# Designing a minibinder for a DUF523 domain-containing protein

The target is a bacterial DUF523 domain-containing protein.

Target sequence: MEKVLISSCLLGNKVRYNASGLSISEQELVWLKLNVELIVMCPEVSAGLPTPRPPAEIILGQGADVIDRKASVVGDDGHEVTAEFLHGAELALKKCREQGIRYAILAEGSPSCGSVQIYDGTFTGVKIPGQGVTAAMLIREGIKVYSQHTLANLKHELETLELHERMEVHG

Starting binder: MTPEEKAERVRIIMERLLIKGYKDFAKAKGLEATPESRELFLRTWLDHPDYLALKAEYMKEVEAVLQ

The predicted pose of the binder on its target:
């Protein structure tokens, strides 16, 4: 059974910066629980960031640039939290390596976990194309990253993988 | 540290200053965080005594980088 990393906020856990959660549908959660082993984590909380916490955005780049030390993550209080976000990303990657995880479901819309969009660093609600720190780190290491919006794509990928493995056993 | 690396660090410090200054401005004026209120901040607040006091604190970090 494939192991999949999932952000704890997508299971309704209240771990986001404003102490809110996101939820995937009950049908999607049932499918996941029947078909994969879910490994639950929140990179920001695992790195020791509080709940609630000041909202943060990446400035002067995106997640890959933070990993390369060319950009920073800053709270709306003006304090840099780059080290904490890098630590959370490293913990997520370590978990993936230890468990043999190849797939992750991360919450869209955060400077850690956004996979296709991030805030632009102006703290004005504007989003731009880009990846958060954790998303970028996992992708760089060959881990496929999905969000609450792309679960159908993950389902297709896992079904295709299972069919390929069945053909190898029968061939 | 190369001169290019120092310039990058200073730019980050100055962006952090703008972020905190804008947060303080929006709170003081009771404004929502929008592109429009940020533009107003940039046009009107950078000479305000509260912003200049905040800037003086961030400039200590800048001086440390330039040493």
């Amino acid at each position: 059974m494939e192991k999949v990393l999932i952000s704890s906020c997508l299971l309704g856990n209240k771990v986001r910066y404003n102490a809110s959660g996101l939820s995937i549908s009950e049908q999607e959660l049932v499918w996941l629980k029947l078909n994969v082993e879910l490994i639950v984590m929140c990179p920001e909380v695992s790195a020791g960031l509080p709940t609630p916490r000041p909202p943060a955005e990446i400035i002067l780049g995106q997640g890959a640039d933070v990993i390369d030390r060319k950009a920073s993550v800053v709270g709306d209080d003006g304090h840099e939290v780059t080290a904490e976000f890098l630590h959370g990303a490293e913990l997520a990657l370590k978990k993936c390596r230890e468990q043999g995880i190849r797939y992750a479901i991360l919450a869209e819309g955060s400077p850690s976990c956004g996979s296709v969009q991030i805030y632009d660093g102006t703290f004005t609600g504007v989003k731009i194309p880009g990846q958060g720190v954790t998303a970028a780190m996992l992708i760089r290491e060959g881990i496929k990253v999905y969000s609450q919006h792309t679960l159908a794509n993950l389902k297709h990928e896992l079904e295709t993988l299972e069919l390929h493995e069945r053909m190898e056993v029968h061939g | 540290m190369t001169p290019e690396e120092k310039a990058e660090r200073v730019r980050i410090i100055m962006e952090r200053l703008l972020i905190k200054g804008y947060k303080d401005f929006a709170k003081a004026k009771g404004l929502e965080a929008t592109p429009e209120s940020r533009e107003l901040f940039l046009r009107t607040w950078l000479d305000h005594p509260d912003y200049l006091a905040l800037k003086a604190e961030y400039m200590k970090e800048v001086e440390a980088v330039l040493q």

Every structure and outcome here is a computed prediction, with no experiment to confirm it.

## 1. I19T

I19, on the binder's first helix, nestles against target V74, D76 and F123. Does I19T improve predicted binding?

Result: No, it makes predicted binding far worse, and the candidate cannot be placed reliably on the target. Threonine is smaller and polar, probably a poor match for the hydrophobic valine and phenylalanine. The starting design remains the reference, the best so far.

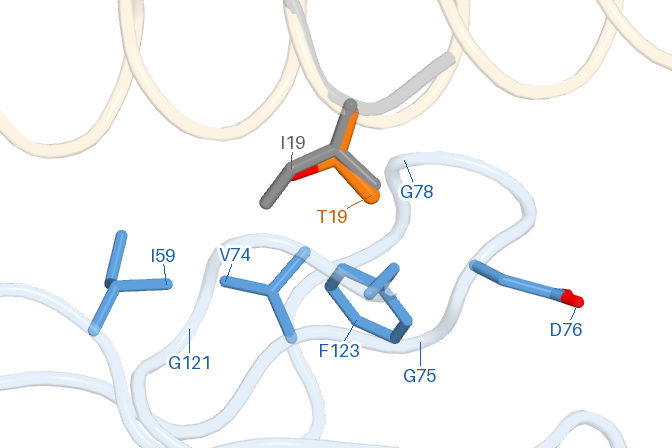
I19T overlaid on the reference pose, with the old side chain gray, the new one orange, and target residues, including V74, D76 and F123, blue. In every panel, a dashed line is a polar contact in that particular model; the discussion ignores those that don't recur across predictions.

## 2. A33R

A33, in a binder loop, only grazes target F123 and T124. Would you expect A33R to help the binder engage?

Result: Yes, it should help. Arginine reaches target D76 and forms a salt bridge, the likely source of the gain. This candidate becomes the reference.

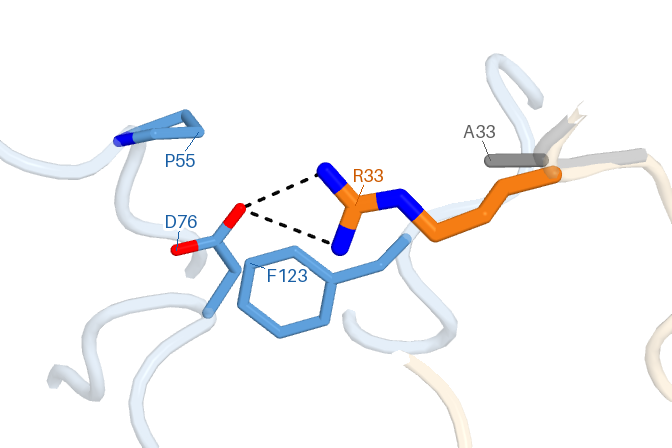
A33R beside target P55, D76 and F123.

## 3. Y22R

The binder's Y22, on the first helix, rests against target T124. Should we consider Y22R a downgrade?

Result: Yes, a large predicted downgrade. Arginine merely brushes target G121 and T122, and binder P35 loses contact with target V126. A flexible, charged chain seems a poor substitute for a flat ring here.

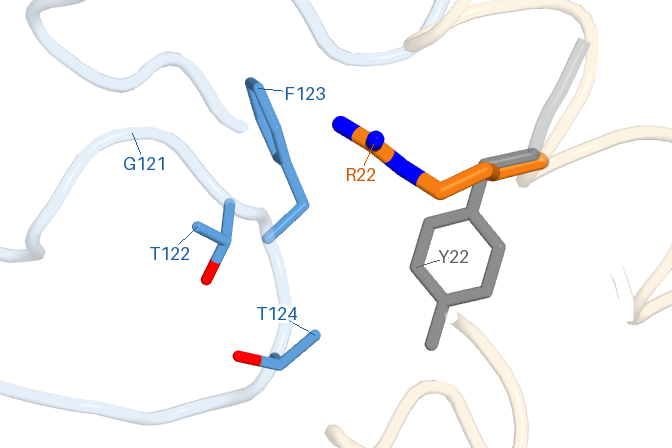
Y22R beside target G121, T122, F123 and T124.

## 4. K60E

K60, on the binder's third helix, makes no lasting contact with the target. Does reversing its charge with K60E improve predicted binding?

Result: Yes, and K60E joins A33R in the reference. Glutamate finds no regular partner on the target either, so the contacts do not explain the gain.

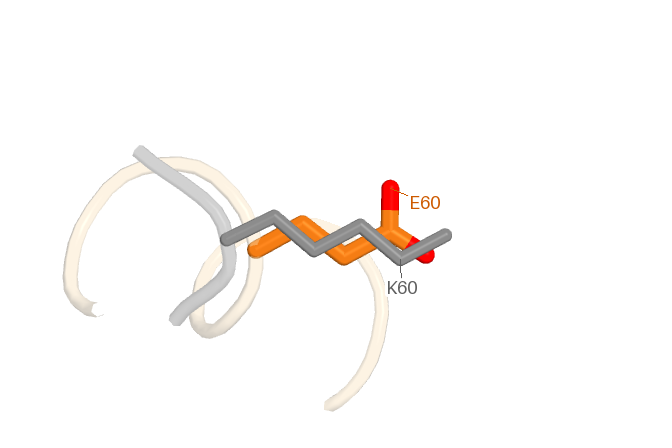
K60E, with no target residue near enough to draw.

## 5. I19A

Return to binder I19, set against target V74, D76 and F123. Would you expect I19A to help engagement?

Result: No, it should hinder engagement. Of those partners, alanine keeps only F123. Binder R38 and Y58 gain hydrogen bonds to the target backbone at T122 and G78, respectively, but these apparently cannot repay the lost packing.

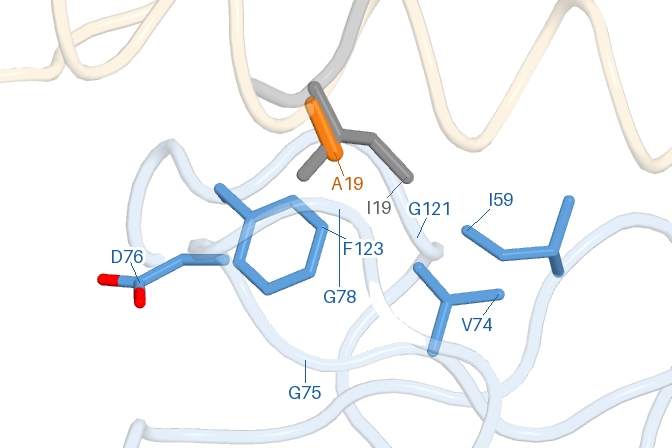
I19A beside target V74, D76 and F123.

## 6. I19T and A64E

This candidate combines I19T, where isoleucine meets target V74, D76 and F123, with A64E, at a third-helix position lacking any stable target contact. Is the pair a downgrade?

Result: Yes, a large one in the prediction. Threonine retains D76 and F123 but loses V74, and E64 finds no partner. Elsewhere, binder R16 loses its packing against target G78, while binder E15 and R38 gain contacts. Given the first candidate, I19T is the likely culprit, although A64E is not tested alone.

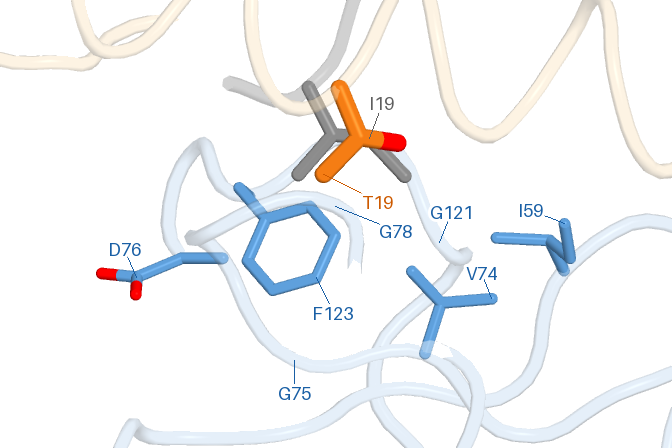
I19T beside target V74, D76, G78 and F123.

## 7. Y22V

Binder Y22 offers target T124 an aromatic side chain. Does Y22V, with its small hydrophobic branch, improve predicted binding?

Result: No, predicted binding is far worse. Valine holds no contact with the target, although binder E15 and R33 pick up target L60 and F123, respectively. Hydrophobic character alone seems insufficient without the ring's reach.

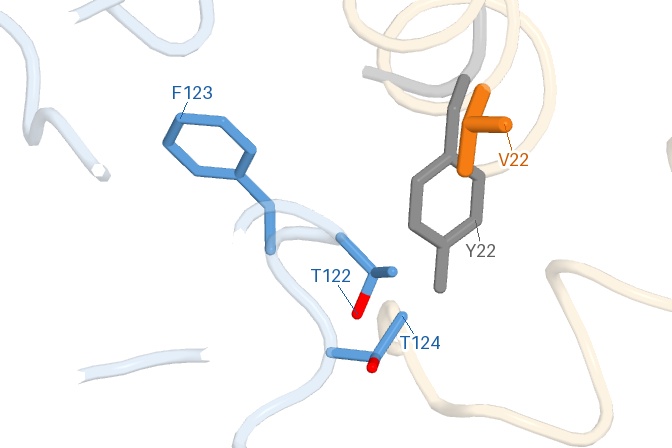
Y22V beside target T122, F123 and T124.

## 8. R38V

R38, on the binder's second helix, lies against target T122 and T124. Would you expect R38V to help engagement?

Result: No, it should hinder engagement severely. No dependable arrangement of the complex emerges, so we can only infer that valine is too short to reach this target loop.

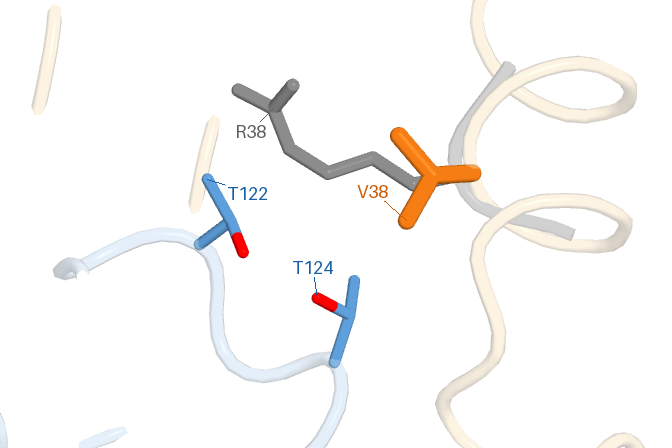
R38V overlaid on the reference pose, beside target T122 and T124.

## 9. R33K

Binder R33 both presses against target D76 and pairs with its charge. Should we count R33K as a downgrade?

Result: Yes, a predicted downgrade. Lysine preserves the salt bridge but loses the packing. Charge is probably only part of the job, with arginine's broad guanidinium group also supplying contact surface.

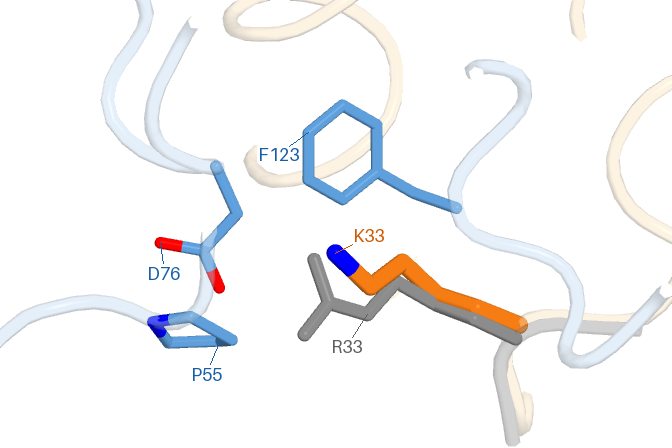
R33K beside target P55, D76 and F123.

## 10. R33Y

Now the same binder arginine, paired with target D76, gives way to an aromatic ring. Does R33Y improve predicted binding?

Result: No, it makes predicted binding far worse, and the binder's placement becomes uncertain. Tyrosine cannot supply the salt bridge, and its rigid bulk may also fit poorly.

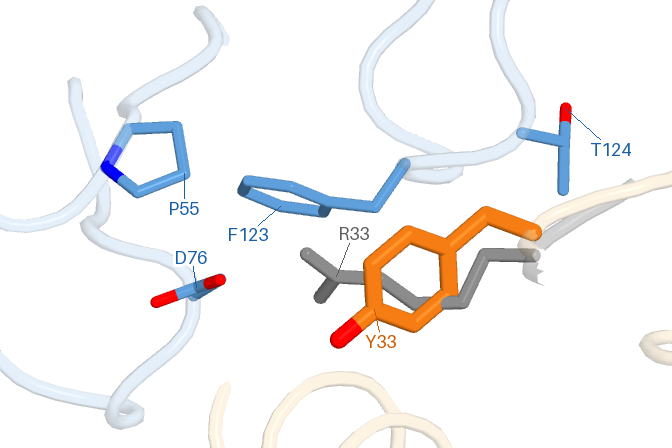
R33Y overlaid on the reference pose, beside target P55, D76, F123 and T124.

## 11. I12W

I12, on the binder's first helix, makes glancing contact with target L60, S72 and E80. Would you expect the larger side chain of I12W to help?

Result: No, it should greatly hinder engagement. Tryptophan reaches target A71 and binder I19 gains target I59, but binder R11 loses target L60. The bulky ring may shift how the helix sits, so new contacts need not mean a better fit.

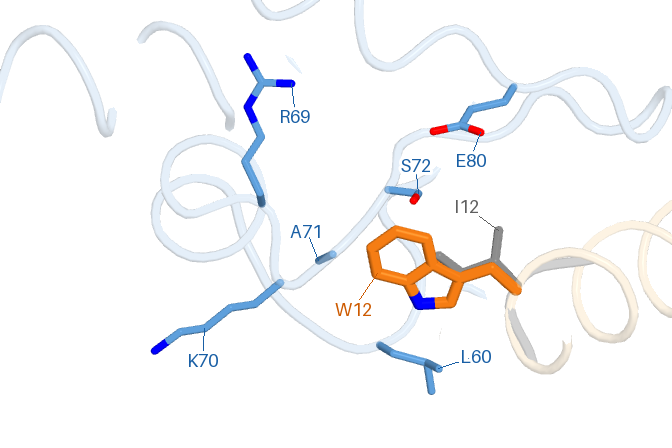
I12W beside target L60, A71, S72 and E80.

## 12. Y22E

Y22E puts a negative charge where the binder's tyrosine meets target T124. Is this a downgrade from the reference?

Result: Yes, a large predicted downgrade. Glutamate only skims target T122 and T124. Binder R33 trades its salt bridge and packing with target D76 for a backbone hydrogen bond, and binder P35 loses target V126. As with arginine and valine, losing the ring is the likely problem, despite new contacts from binder I19 and K23.

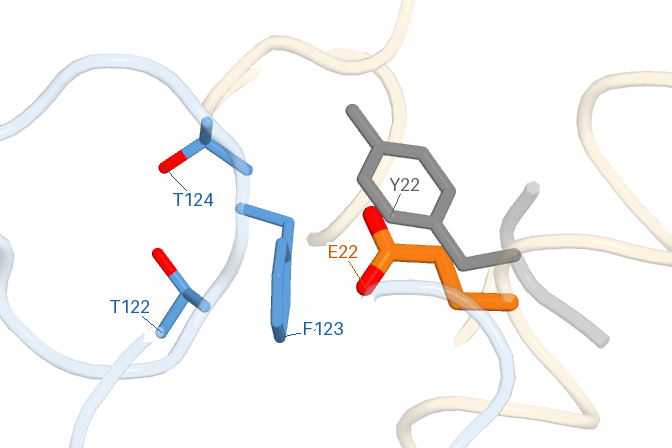
Y22E beside target T122, F123 and T124.

## 13. I19E and Y58M

Binder I19 sits against target V74, D76 and F123, while Y58, on the binder's third helix, brushes target D77 and G78. Do I19E and Y58M together improve predicted binding?

Result: No, predicted binding is far worse, with no trustworthy placement of the binder. A carboxylate beside hydrophobic residues and the acidic D76 is a plausible cause, but we cannot separate the two changes.

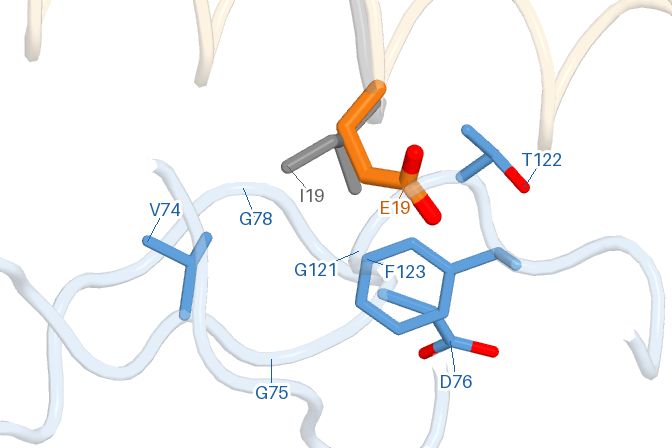
I19E overlaid on the reference pose, beside target V74, D76 and F123.

## 14. E8L and Y22F

On the binder's first helix, E8 has no regular target partner, and Y22 leans on target T124. Would you expect E8L with Y22F to help engagement?

Result: Yes, the pair should help, and both changes enter the reference. Leucine meets target K70, perhaps along the hydrocarbon part of its side chain. Phenylalanine keeps the T124 contact, suggesting that tyrosine's hydroxyl is dispensable. Neither change is tested alone, so the credit stays with the pair.

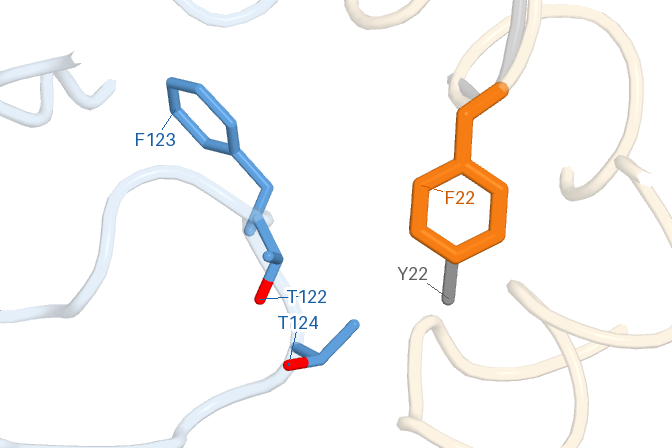
Y22F beside target T122, F123 and T124.

## 15. R11D

R11, on the binder's first helix, lies against target L60. Should we consider R11D a downgrade?

Result: No, the prediction is essentially a lateral move, and the reference keeps R11. The shorter aspartate hardly reaches L60, but binder E15 now contacts that leucine and may compensate.

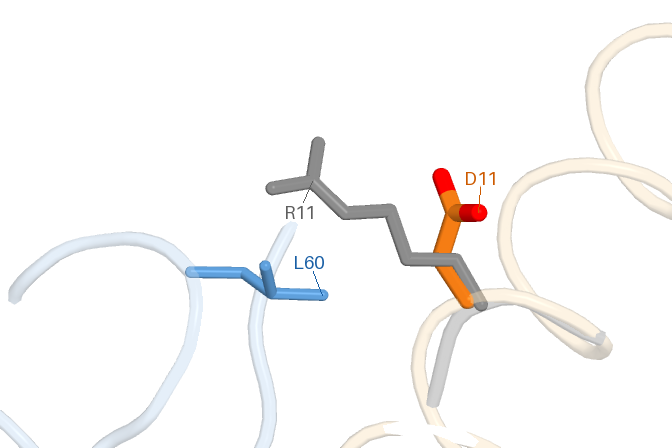
R11D beside target L60.

## 16. R9K

Binder R9, also on the first helix, has no persistent target contact. Does R9K improve predicted binding?

Result: No, it is roughly neutral, and R9 stays. Lysine keeps the charge and likewise has no partner, so the interface probably sees little difference.

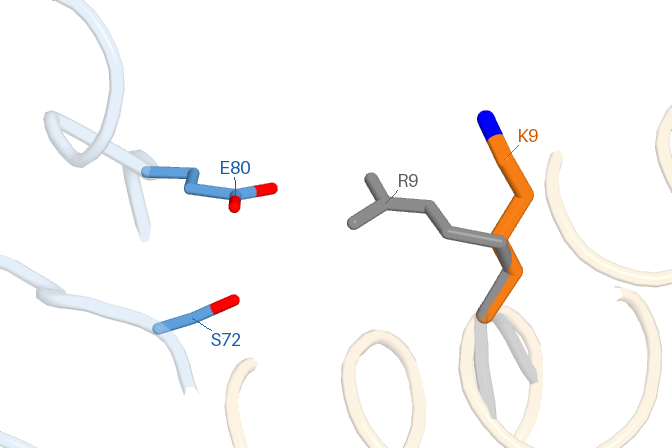
R9K with target S72 and E80.

## 17. K23R and R38K

K23, on the binder's first helix, touches target D76 and forms a salt bridge with it, while binder R38 meets target T122 and T124. Would you expect K23R with R38K to help?

Result: No, predicted engagement seems unaffected, and neither change is kept. R23 retains the salt bridge, adding a hydrogen bond to the D76 backbone and contact with target D77. K38 touches T124 and hydrogen-bonds to the T122 backbone. These long, positive side chains may be interchangeable here, or their effects may cancel.

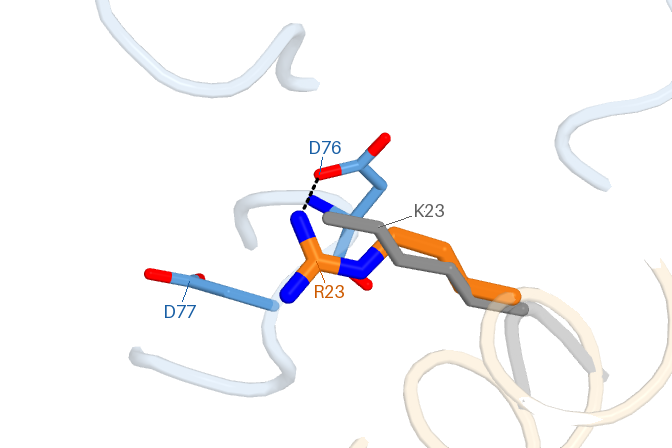
K23R beside target D76 and D77.

## 18. K23D

K23D reverses the binder's side of that salt bridge with target D76. Is it a downgrade?

Result: No, it is predicted to be essentially a lateral move, and K23 stays. Aspartate puts a like charge near D76, while binder R33 gains target F123 and binder P35 loses target V126. The contacts do not fully explain this tolerance, though R33 may be the more important partner for D76.

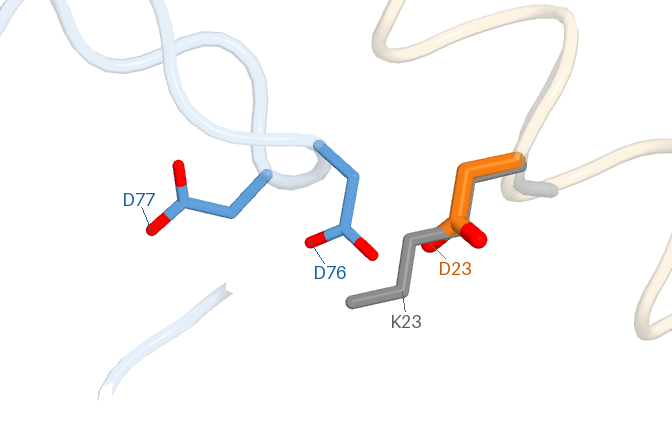
K23D beside target D76 and D77.

## What this target wants from a binder

The best design carries E8L, Y22F, A33R and K60E. It is predicted to bind far better than the start, and its interface is modelled with confidence.

Final binder: MTPEEKALRVRIIMERLLIKGFKDFAKAKGLERTPESRELFLRTWLDHPDYLALKAEYMEEVEAVLQ

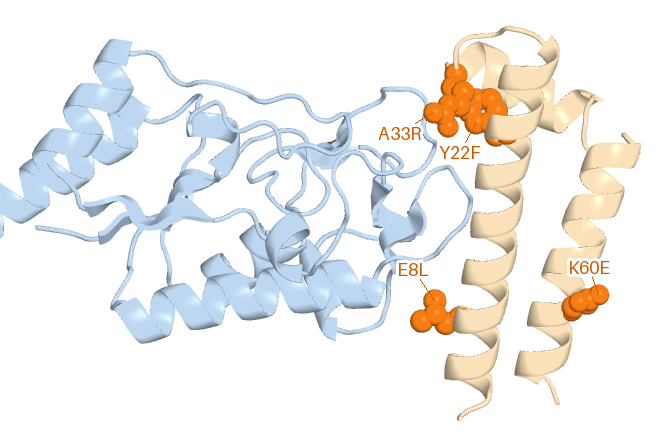
The final complex, with the target pale blue, the binder pale orange, and the side chains changed by E8L, Y22F, A33R and K60E as orange spheres.

The predictions favor a hydrophobic isoleucine at binder position 19, against target V74, D76 and F123, and an aromatic ring at 22, against target T124. At binder position 33 they favor arginine, which offers target D76 both charge and packing. Position 38 appears to need a long side chain reaching target T122 and T124: arginine serves, and lysine is tolerated alongside K23R.

They also favor glutamate at binder position 60, for reasons the contacts leave open, and leucine at 8 when paired with phenylalanine at 22. Binder positions 9, 11 and 23 tolerate the changes tried, so even a salt bridge can be dispensable.

On the binder, the predictions argue against small or polar residues at 19, losing the ring at 22, lysine or tyrosine at 33, valine at 38, and a bulky tryptophan at 12.